The target is a DUF3846 domain-containing protein from Burkholderiaceae.

Target sequence: MINAYLIDPFTKTVSKVTRSSDGVGLQALREVYAFVGVDCIDAAHLPNGDAIYVDDIGLDRKQQAYFFVDGYPQILAGRALWVGATREGDDTTPKTPFHIAMQSIGWASCD

Starting nanobody, numbered sequentially along the chain: EVQLVESGGGVVQPGGSLRLSCVASRILSRSSSVAWYRQTPGNQRDWLATITYRGKRFYADSVKGRFTVSRDNAKNTVYLQMNSLRPEDTALYYCRDSSSTYWGQGTLVTVSS

All structures and binding changes here are computed predictions, not experimental observations.

Problem: The first mutant changes R to L at position 57 and F to Y at position 58, in the binder's CDR2. R57 makes a backbone hydrogen bond with target D111, and F58 rests against target Y66, I75 and C110. Do these mutations compromise recognition of the target?

Solution: Yes, predicted recognition is compromised. No reliable bound arrangement emerges, and neither mutation can be singled out. The starting nanobody remains the working design.

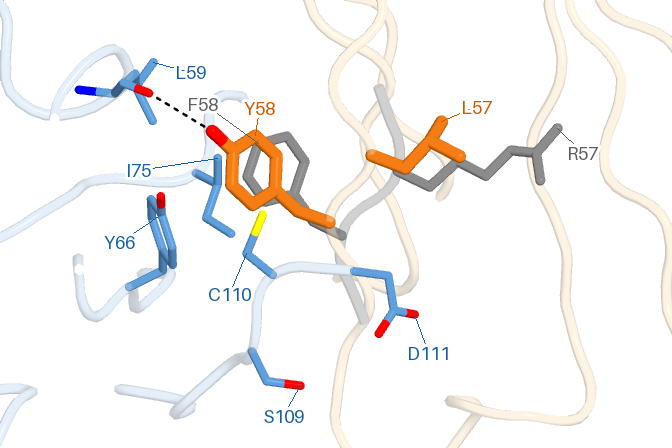
R to L at position 57 and F to Y at position 58 near target Y66, I75, C110 and D111, with old side chains gray, new ones orange and target residues blue. Each close-up shows one of several predicted models, with close polar atoms joined by dashes; the text counts only contacts that most of the models share.

Problem: R57 bonds to target D111 through its backbone. Classify the effect of R to G at position 57 on binding as increased, decreased or unchanged.

Solution: Decreased, by prediction, and the complex becomes uncertain. Glycine can make the same backbone bond, so the contacts do not explain the loss in this sequence.

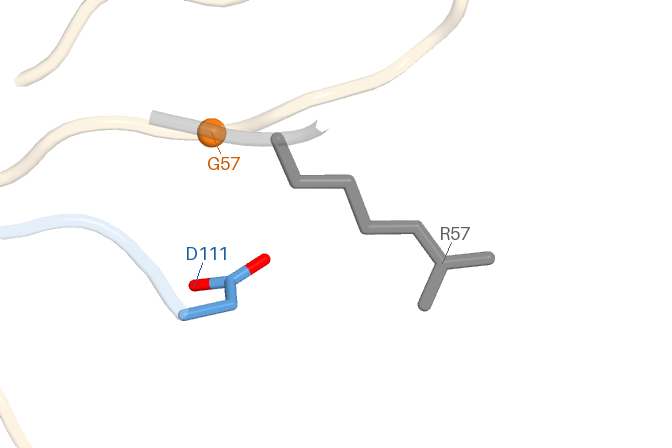
R to G at position 57, beside target D111.

Problem: Y59 in CDR2 pairs its backbone with target S109 and leans on target D111, while S98 in CDR3 touches target P73. Is Y to D at position 59 with S to P at position 98 something I'd regret ordering, binding-wise?

Solution: Probably; predicted binding gets worse, with no dependable placement on the target. Aspartate might repel target D111, or proline might constrain CDR3, but their effects cannot be separated.

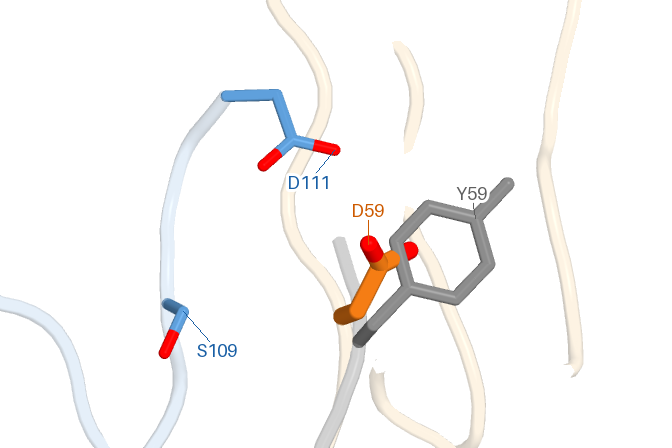
Y to D at position 59, with target S109 and D111.

Problem: R to K at position 57 keeps a positive charge on the residue whose backbone meets target D111. Does it compromise recognition?

Solution: Yes, recognition is predicted to suffer, and the binding geometry is unresolved. Positive charge alone is apparently not enough to stand in for arginine here.

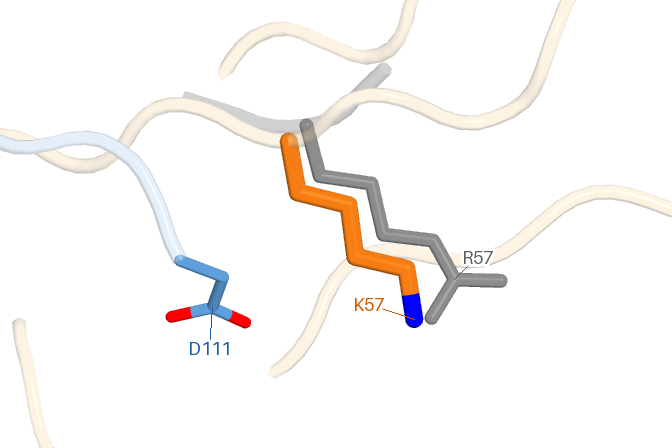
R to K at position 57, next to target D111.

Problem: S98 sits against P73 in a target loop. Classify the effect of S to R at position 98 as increased, decreased or unchanged binding.

Solution: Computed binding is decreased, and the mutant has no convincing bound position. A long, charged side chain may be hard to accommodate where serine fits.

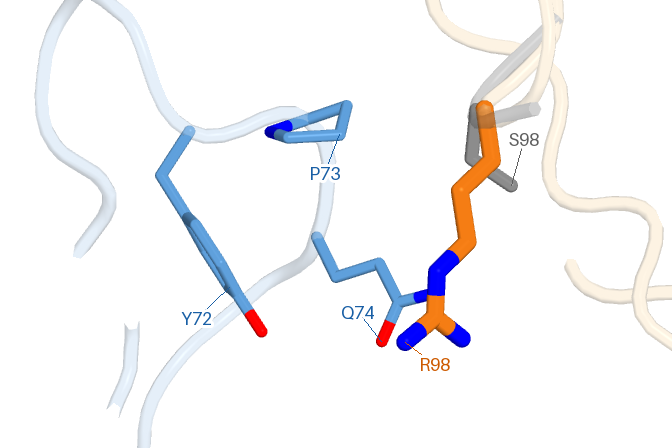
S to R at position 98, laid onto the earlier design's pose near target Y72, P73 and Q74.

Problem: The ring of F58 contacts target Y66, I75 and C110. Would I regret ordering F to G at position 58?

Solution: Probably; binding is expected to weaken, and the complex cannot be modelled with confidence. Glycine removes the entire side chain, likely leaving this largely nonpolar patch uncovered.

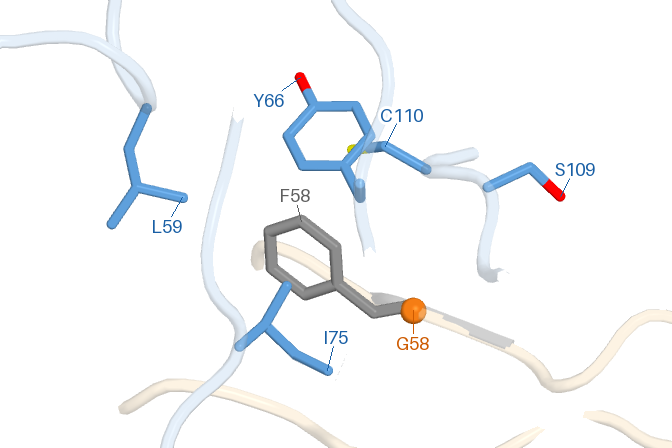
F to G at position 58, laid onto the earlier design's pose near target Y66, I75 and C110.

Problem: R57 bonds to the backbone of target D111, and F58 covers target Y66, I75 and C110. Does R to H at position 57 with F to I at position 58 compromise recognition?

Solution: Yes, modelled recognition is poorer, with no trustworthy pose. Isoleucine is hydrophobic but may be a poor substitute for a flat ring, although histidine could also contribute. The working design is still the starting sequence.

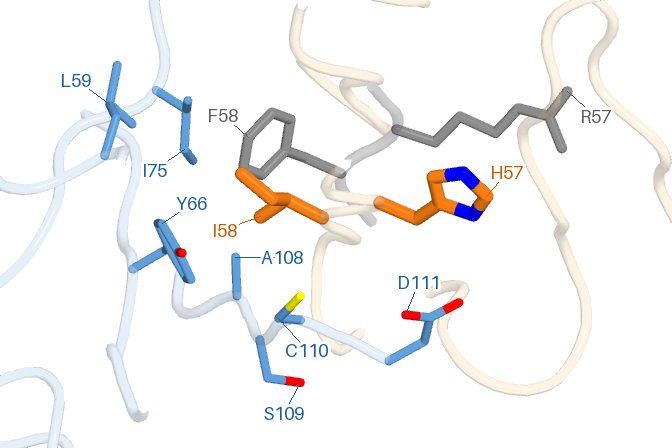
R to H at position 57 and F to I at position 58, near target Y66, I75, C110 and D111.

Problem: S33 in CDR1 only grazes target P73 and Q74, and T50 in CDR2 contacts target I75. Classify the effect on binding of S to Q at position 33 with T to I at position 50.

Solution: Increased, according to the prediction. Q33 lies against target Q74 and hydrogen bonds to the backbone of target I75. I50 contacts target F68, Q74 and I75, and binder S98 now reaches target Q74 too. A longer polar side chain and a more hydrophobic one plausibly fit this loop more closely, though the credit belongs to the pair. This mutant becomes the working design.

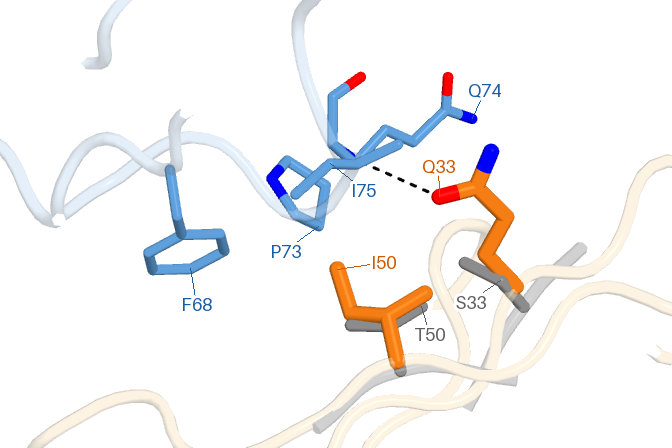
S to Q at position 33 and T to I at position 50, with target F68, P73, Q74 and I75.

Problem: R30 in CDR1 has no consistent contact with the target. Is R to E at position 30 something I'd regret ordering?

Solution: No, it improves predicted binding. E30 makes no lasting contact either, so the gain has no direct explanation at the interface. Reversing the charge might affect the shape of CDR1 or longer-range electrostatics. E30 joins the working design.

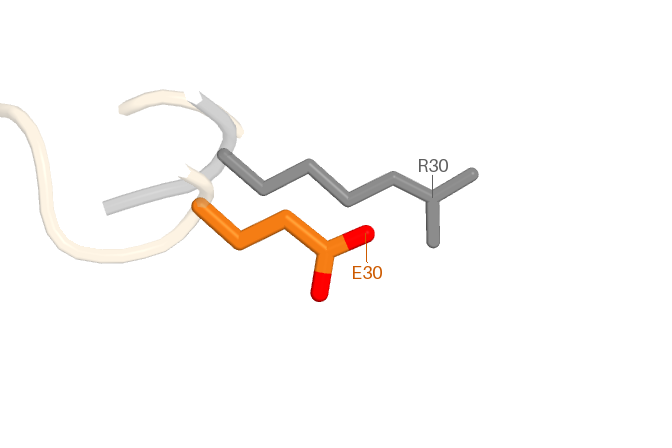
R to E at position 30, with no target residue close enough to be drawn.

Problem: S98 now touches target P73 and Q74. Does S to A at position 98 compromise recognition?

Solution: Yes, predicted recognition is severely compromised. A98 keeps both contacts, but binder Q33 loses its hydrogen bond to target I75, and binder I50 loses contact with target F68. The serine hydroxyl may help position the neighbouring binder residues against this loop.

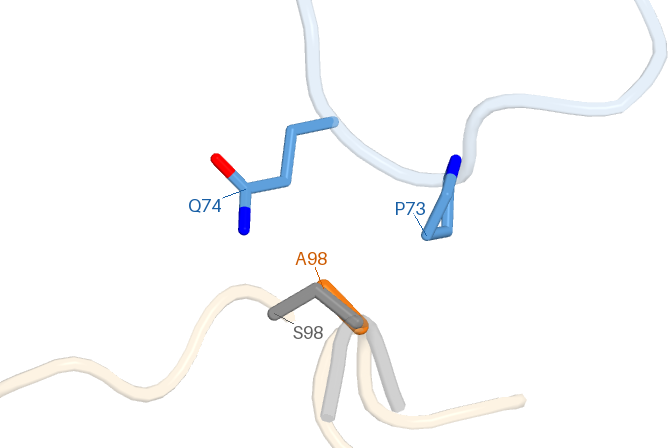
S to A at position 98, beside target P73 and Q74.

Problem: S31 in CDR1 brushes target Q74, and F58 lies against target Y66, I75 and C110. Classify the effect on binding of S to H at position 31 with F to D at position 58.

Solution: Greatly decreased in the prediction, which yields no credible complex. Putting a charge against a largely nonpolar patch is the likelier cause, though the histidine is not tested separately.

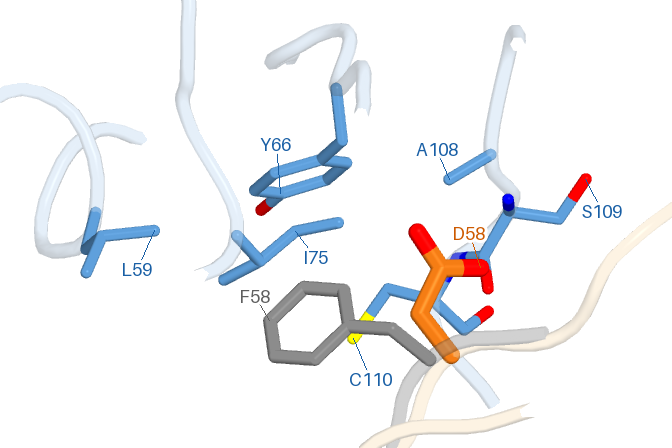
F to D at position 58, laid onto the earlier design's pose near target Y66, I75 and C110.

Problem: I50 contacts target F68, Q74 and I75, and S98 contacts target P73 and Q74. Would I regret ordering I to L at position 50 with S to D at position 98?

Solution: Probably; computed binding gets worse. D98 keeps serine's contacts and adds a hydrogen bond to target Q74, but L50 only skims target P73, Q74 and I75. Leucine branches farther from the backbone than isoleucine and may fit less snugly, though aspartate could carry its own cost. The working design keeps I50 and S98.

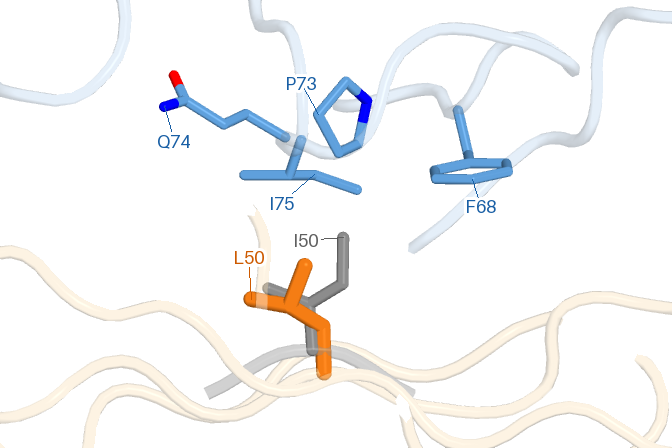
I to L at position 50, with target F68, P73, Q74 and I75.

Problem: S31 lightly touches target Q74. In the working design, R57 rests against target D111 and forms a salt bridge with it, in addition to the backbone bond. Does S to D at position 31 with R to G at position 57 compromise recognition?

Solution: No, predicted recognition improves. D31 remains at the fringe of target Q74. G57 keeps only the backbone bond, while binder Y59 gains a hydrogen bond to target D111. Binder I50 loses contact with target F68, K56 its bond to target L59, and K64 its packing against target S109.

Removing arginine may let tyrosine engage D111. However, the same mutation alone hurts the prediction for the starting sequence, so the gain may depend on D31 or the mutations adopted earlier. Both D31 and G57 enter the working design.

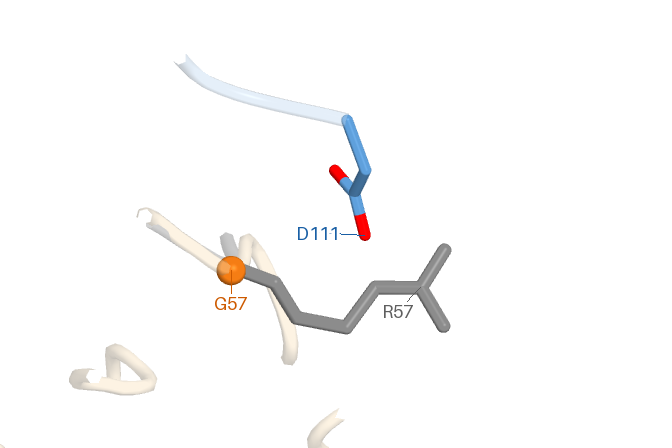
R to G at position 57, alongside target D111.

Problem: S99 and T101 in CDR3 make no persistent target contacts. Classify the effect on binding of S to H at position 99 with T to D at position 101.

Solution: Essentially unchanged, by prediction. H99 just reaches target Q74 and D101 makes no regular contact, so both probably lie too far out to matter much. Neither is carried forward.

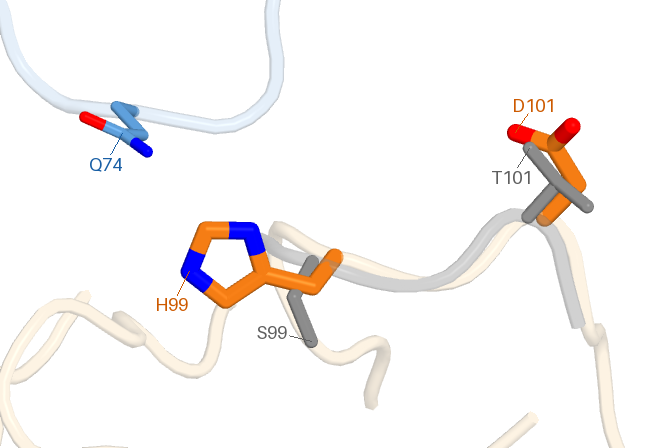
S to H at position 99 and T to D at position 101, with target Q74.

Problem: I50 sits against target Q74 and I75, and F58 against target Y66, I75 and C110. Is I to T at position 50 with F to L at position 58 something I'd regret ordering?

Solution: Probably; predicted binding gets much worse, and no clear docking position survives. Both mutations shrink side chains that meet target I75, plausibly weakening the hydrophobic centre of the interface.

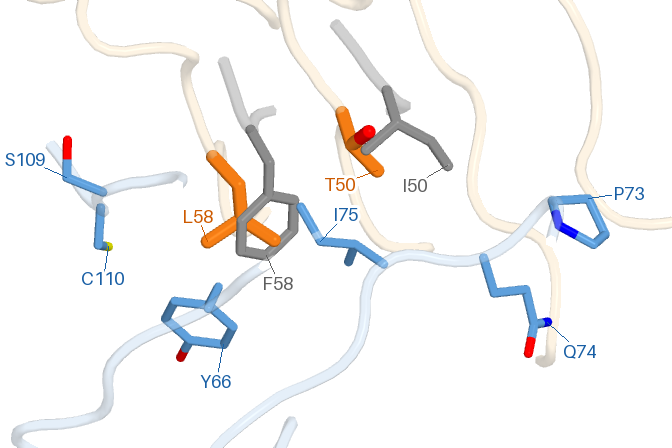
I to T at position 50 and F to L at position 58, near target Y66, Q74, I75 and C110.

Problem: Now take F to L at position 58 alone, replacing the ring that meets target Y66, I75 and C110. Does it compromise recognition?

Solution: Yes, modelled recognition falls sharply. L58 touches the same residues plus target S109, while binder K56 gains a hydrogen bond to target Y66 and binder K64 contacts target D111. But binder G57 and Y59 both lose their hydrogen bonds to D111. The phenylalanine ring may hold CDR2 in line with the target's final strand in a way leucine cannot.

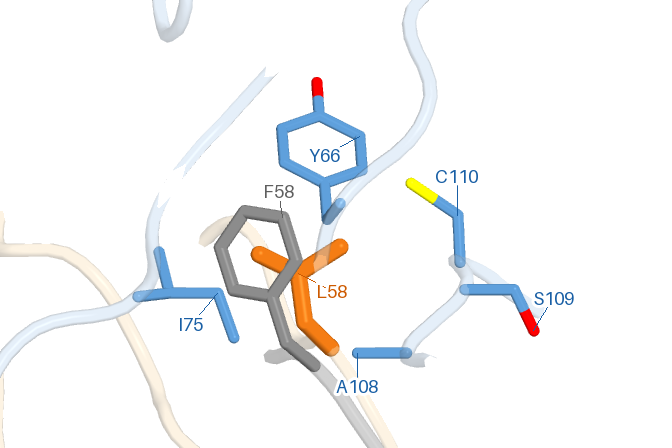
F to L at position 58, with target Y66, I75, A108, S109 and C110.

Problem: G57 bonds to the backbone of target D111, and F58 contacts target Y66, I75 and C110. Classify the effect on binding of G to F at position 57 with F to V at position 58.

Solution: Strongly decreased in the computation, with the bound arrangement left in doubt. Neighbouring side chains in an extended chain tend to point opposite ways, so a ring at 57 probably cannot replace the one at 58. Its bulk could also be a liability.

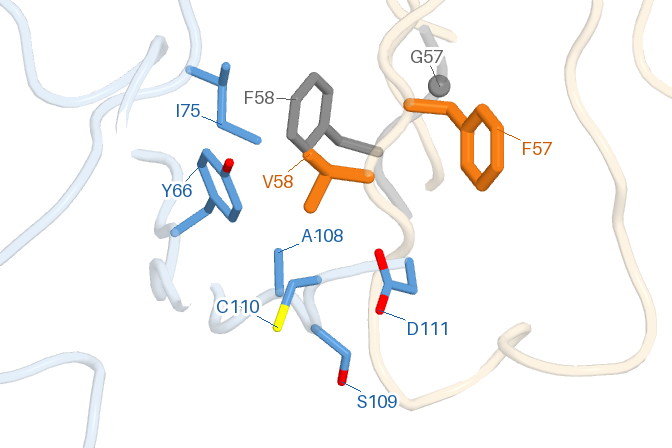
G to F at position 57 and F to V at position 58, near target Y66, I75, C110 and D111.

Problem: I50 contacts target Q74 and I75, and G57 makes its backbone bond with target D111. Would I regret ordering I to T at position 50 with G to R at position 57, which restores both starting residues?

Solution: Probably; binding is predicted to get worse. T50 touches only target I75. R57 regains its salt bridge to target D111, and binder K56 and K64 recover contacts with target L59 and S109, respectively. However, binder Y59 loses its hydrogen bond to D111, and K64 its bond to the backbone of target C110. The salt bridge apparently does not offset these losses and the reduced packing, though the two reversions cannot be weighed separately.

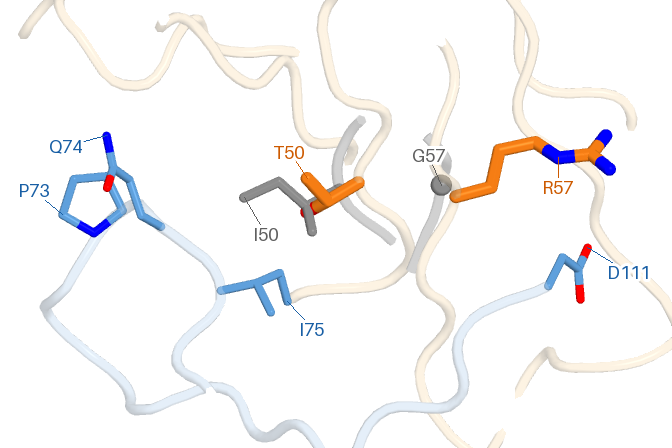
I to T at position 50 and G to R at position 57, with target P73, Q74, I75 and D111.

Problem: I50 touches target Q74 and I75. Y59 pairs its backbone with target S109 and both leans on and hydrogen bonds to target D111. Does I to H at position 50 with Y to V at position 59 compromise recognition?

Solution: Yes, the predicted loss is large. H50 touches the same residues, and V59 keeps the backbone pairing and contact with D111 but loses the hydrogen bond to it. In the binder's framework, Y37 loses contact with target F68, and K64 its bonds to target S109 and C110. New bonds from binder K56 to target L59 and binder D61 to target W107 do not compensate. The missing hydroxyl and a more polar residue against I75 may both contribute.

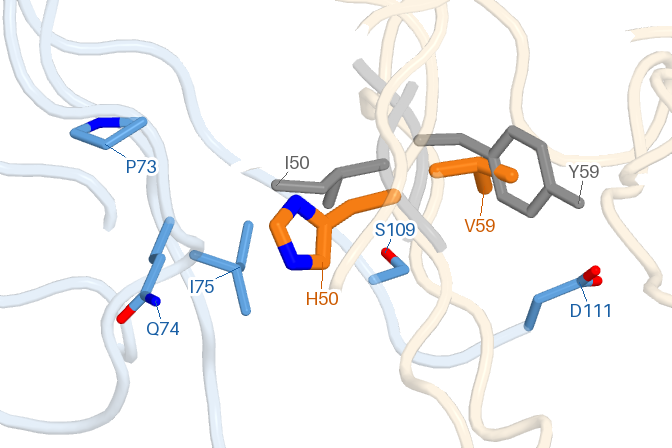
I to H at position 50 and Y to V at position 59, with target Q74, I75, S109 and D111.

The best design overall carries R to E at position 30, S to D at position 31, S to Q at position 33, T to I at position 50 and R to G at position 57. It is predicted to bind far better than the starting nanobody, with moderate confidence in the modelled interface.

Final sequence: EVQLVESGGGVVQPGGSLRLSCVASRILSEDSQVAWYRQTPGNQRDWLAIITYRGKGFYADSVKGRFTVSRDNAKNTVYLQMNSLRPEDTALYYCRDSSSTYWGQGTLVTVSS

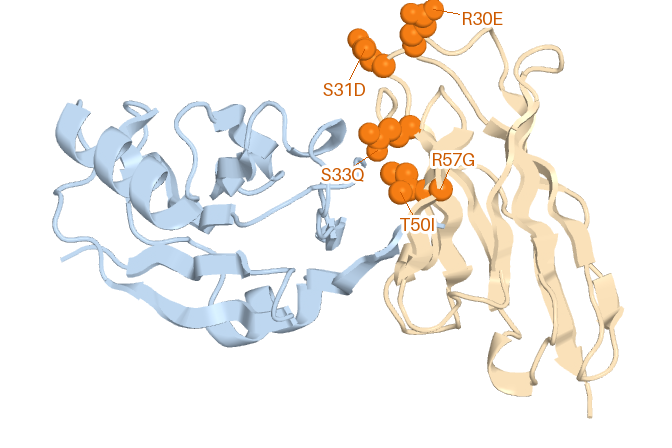
The whole final complex, with the target pale blue, the binder pale orange and side chains that differ from the start as orange spheres.

The predictions favor a binder that covers the hydrophobic surface around target I75 and pairs with the target's final strand. Binder F58 meets target Y66, I75 and C110, with I50 also against I75 and framework Y37 and W47 against target F68. Binder G57 and Y59 supply backbone bonds to target D111 and S109, and Y59 adds a further bond to D111. In the framework, D61 forms a salt bridge with target K12, and K64 bonds to target S109 and C110.

At the target's P73 to I75 loop, the predictions favor glutamine at binder position 33, isoleucine at 50 and the small, polar serine at 98. Acidic residues at 30 and 31 appear in improved mutants without a clear contact to explain them, and glycine at 57 is favored only in the company of the other mutations. The changes to avoid are replacing F58, Y59 or S98, since every such mutant is predicted to bind less well, and giving up isoleucine at 50, even when a hydrogen bond or salt bridge is gained elsewhere.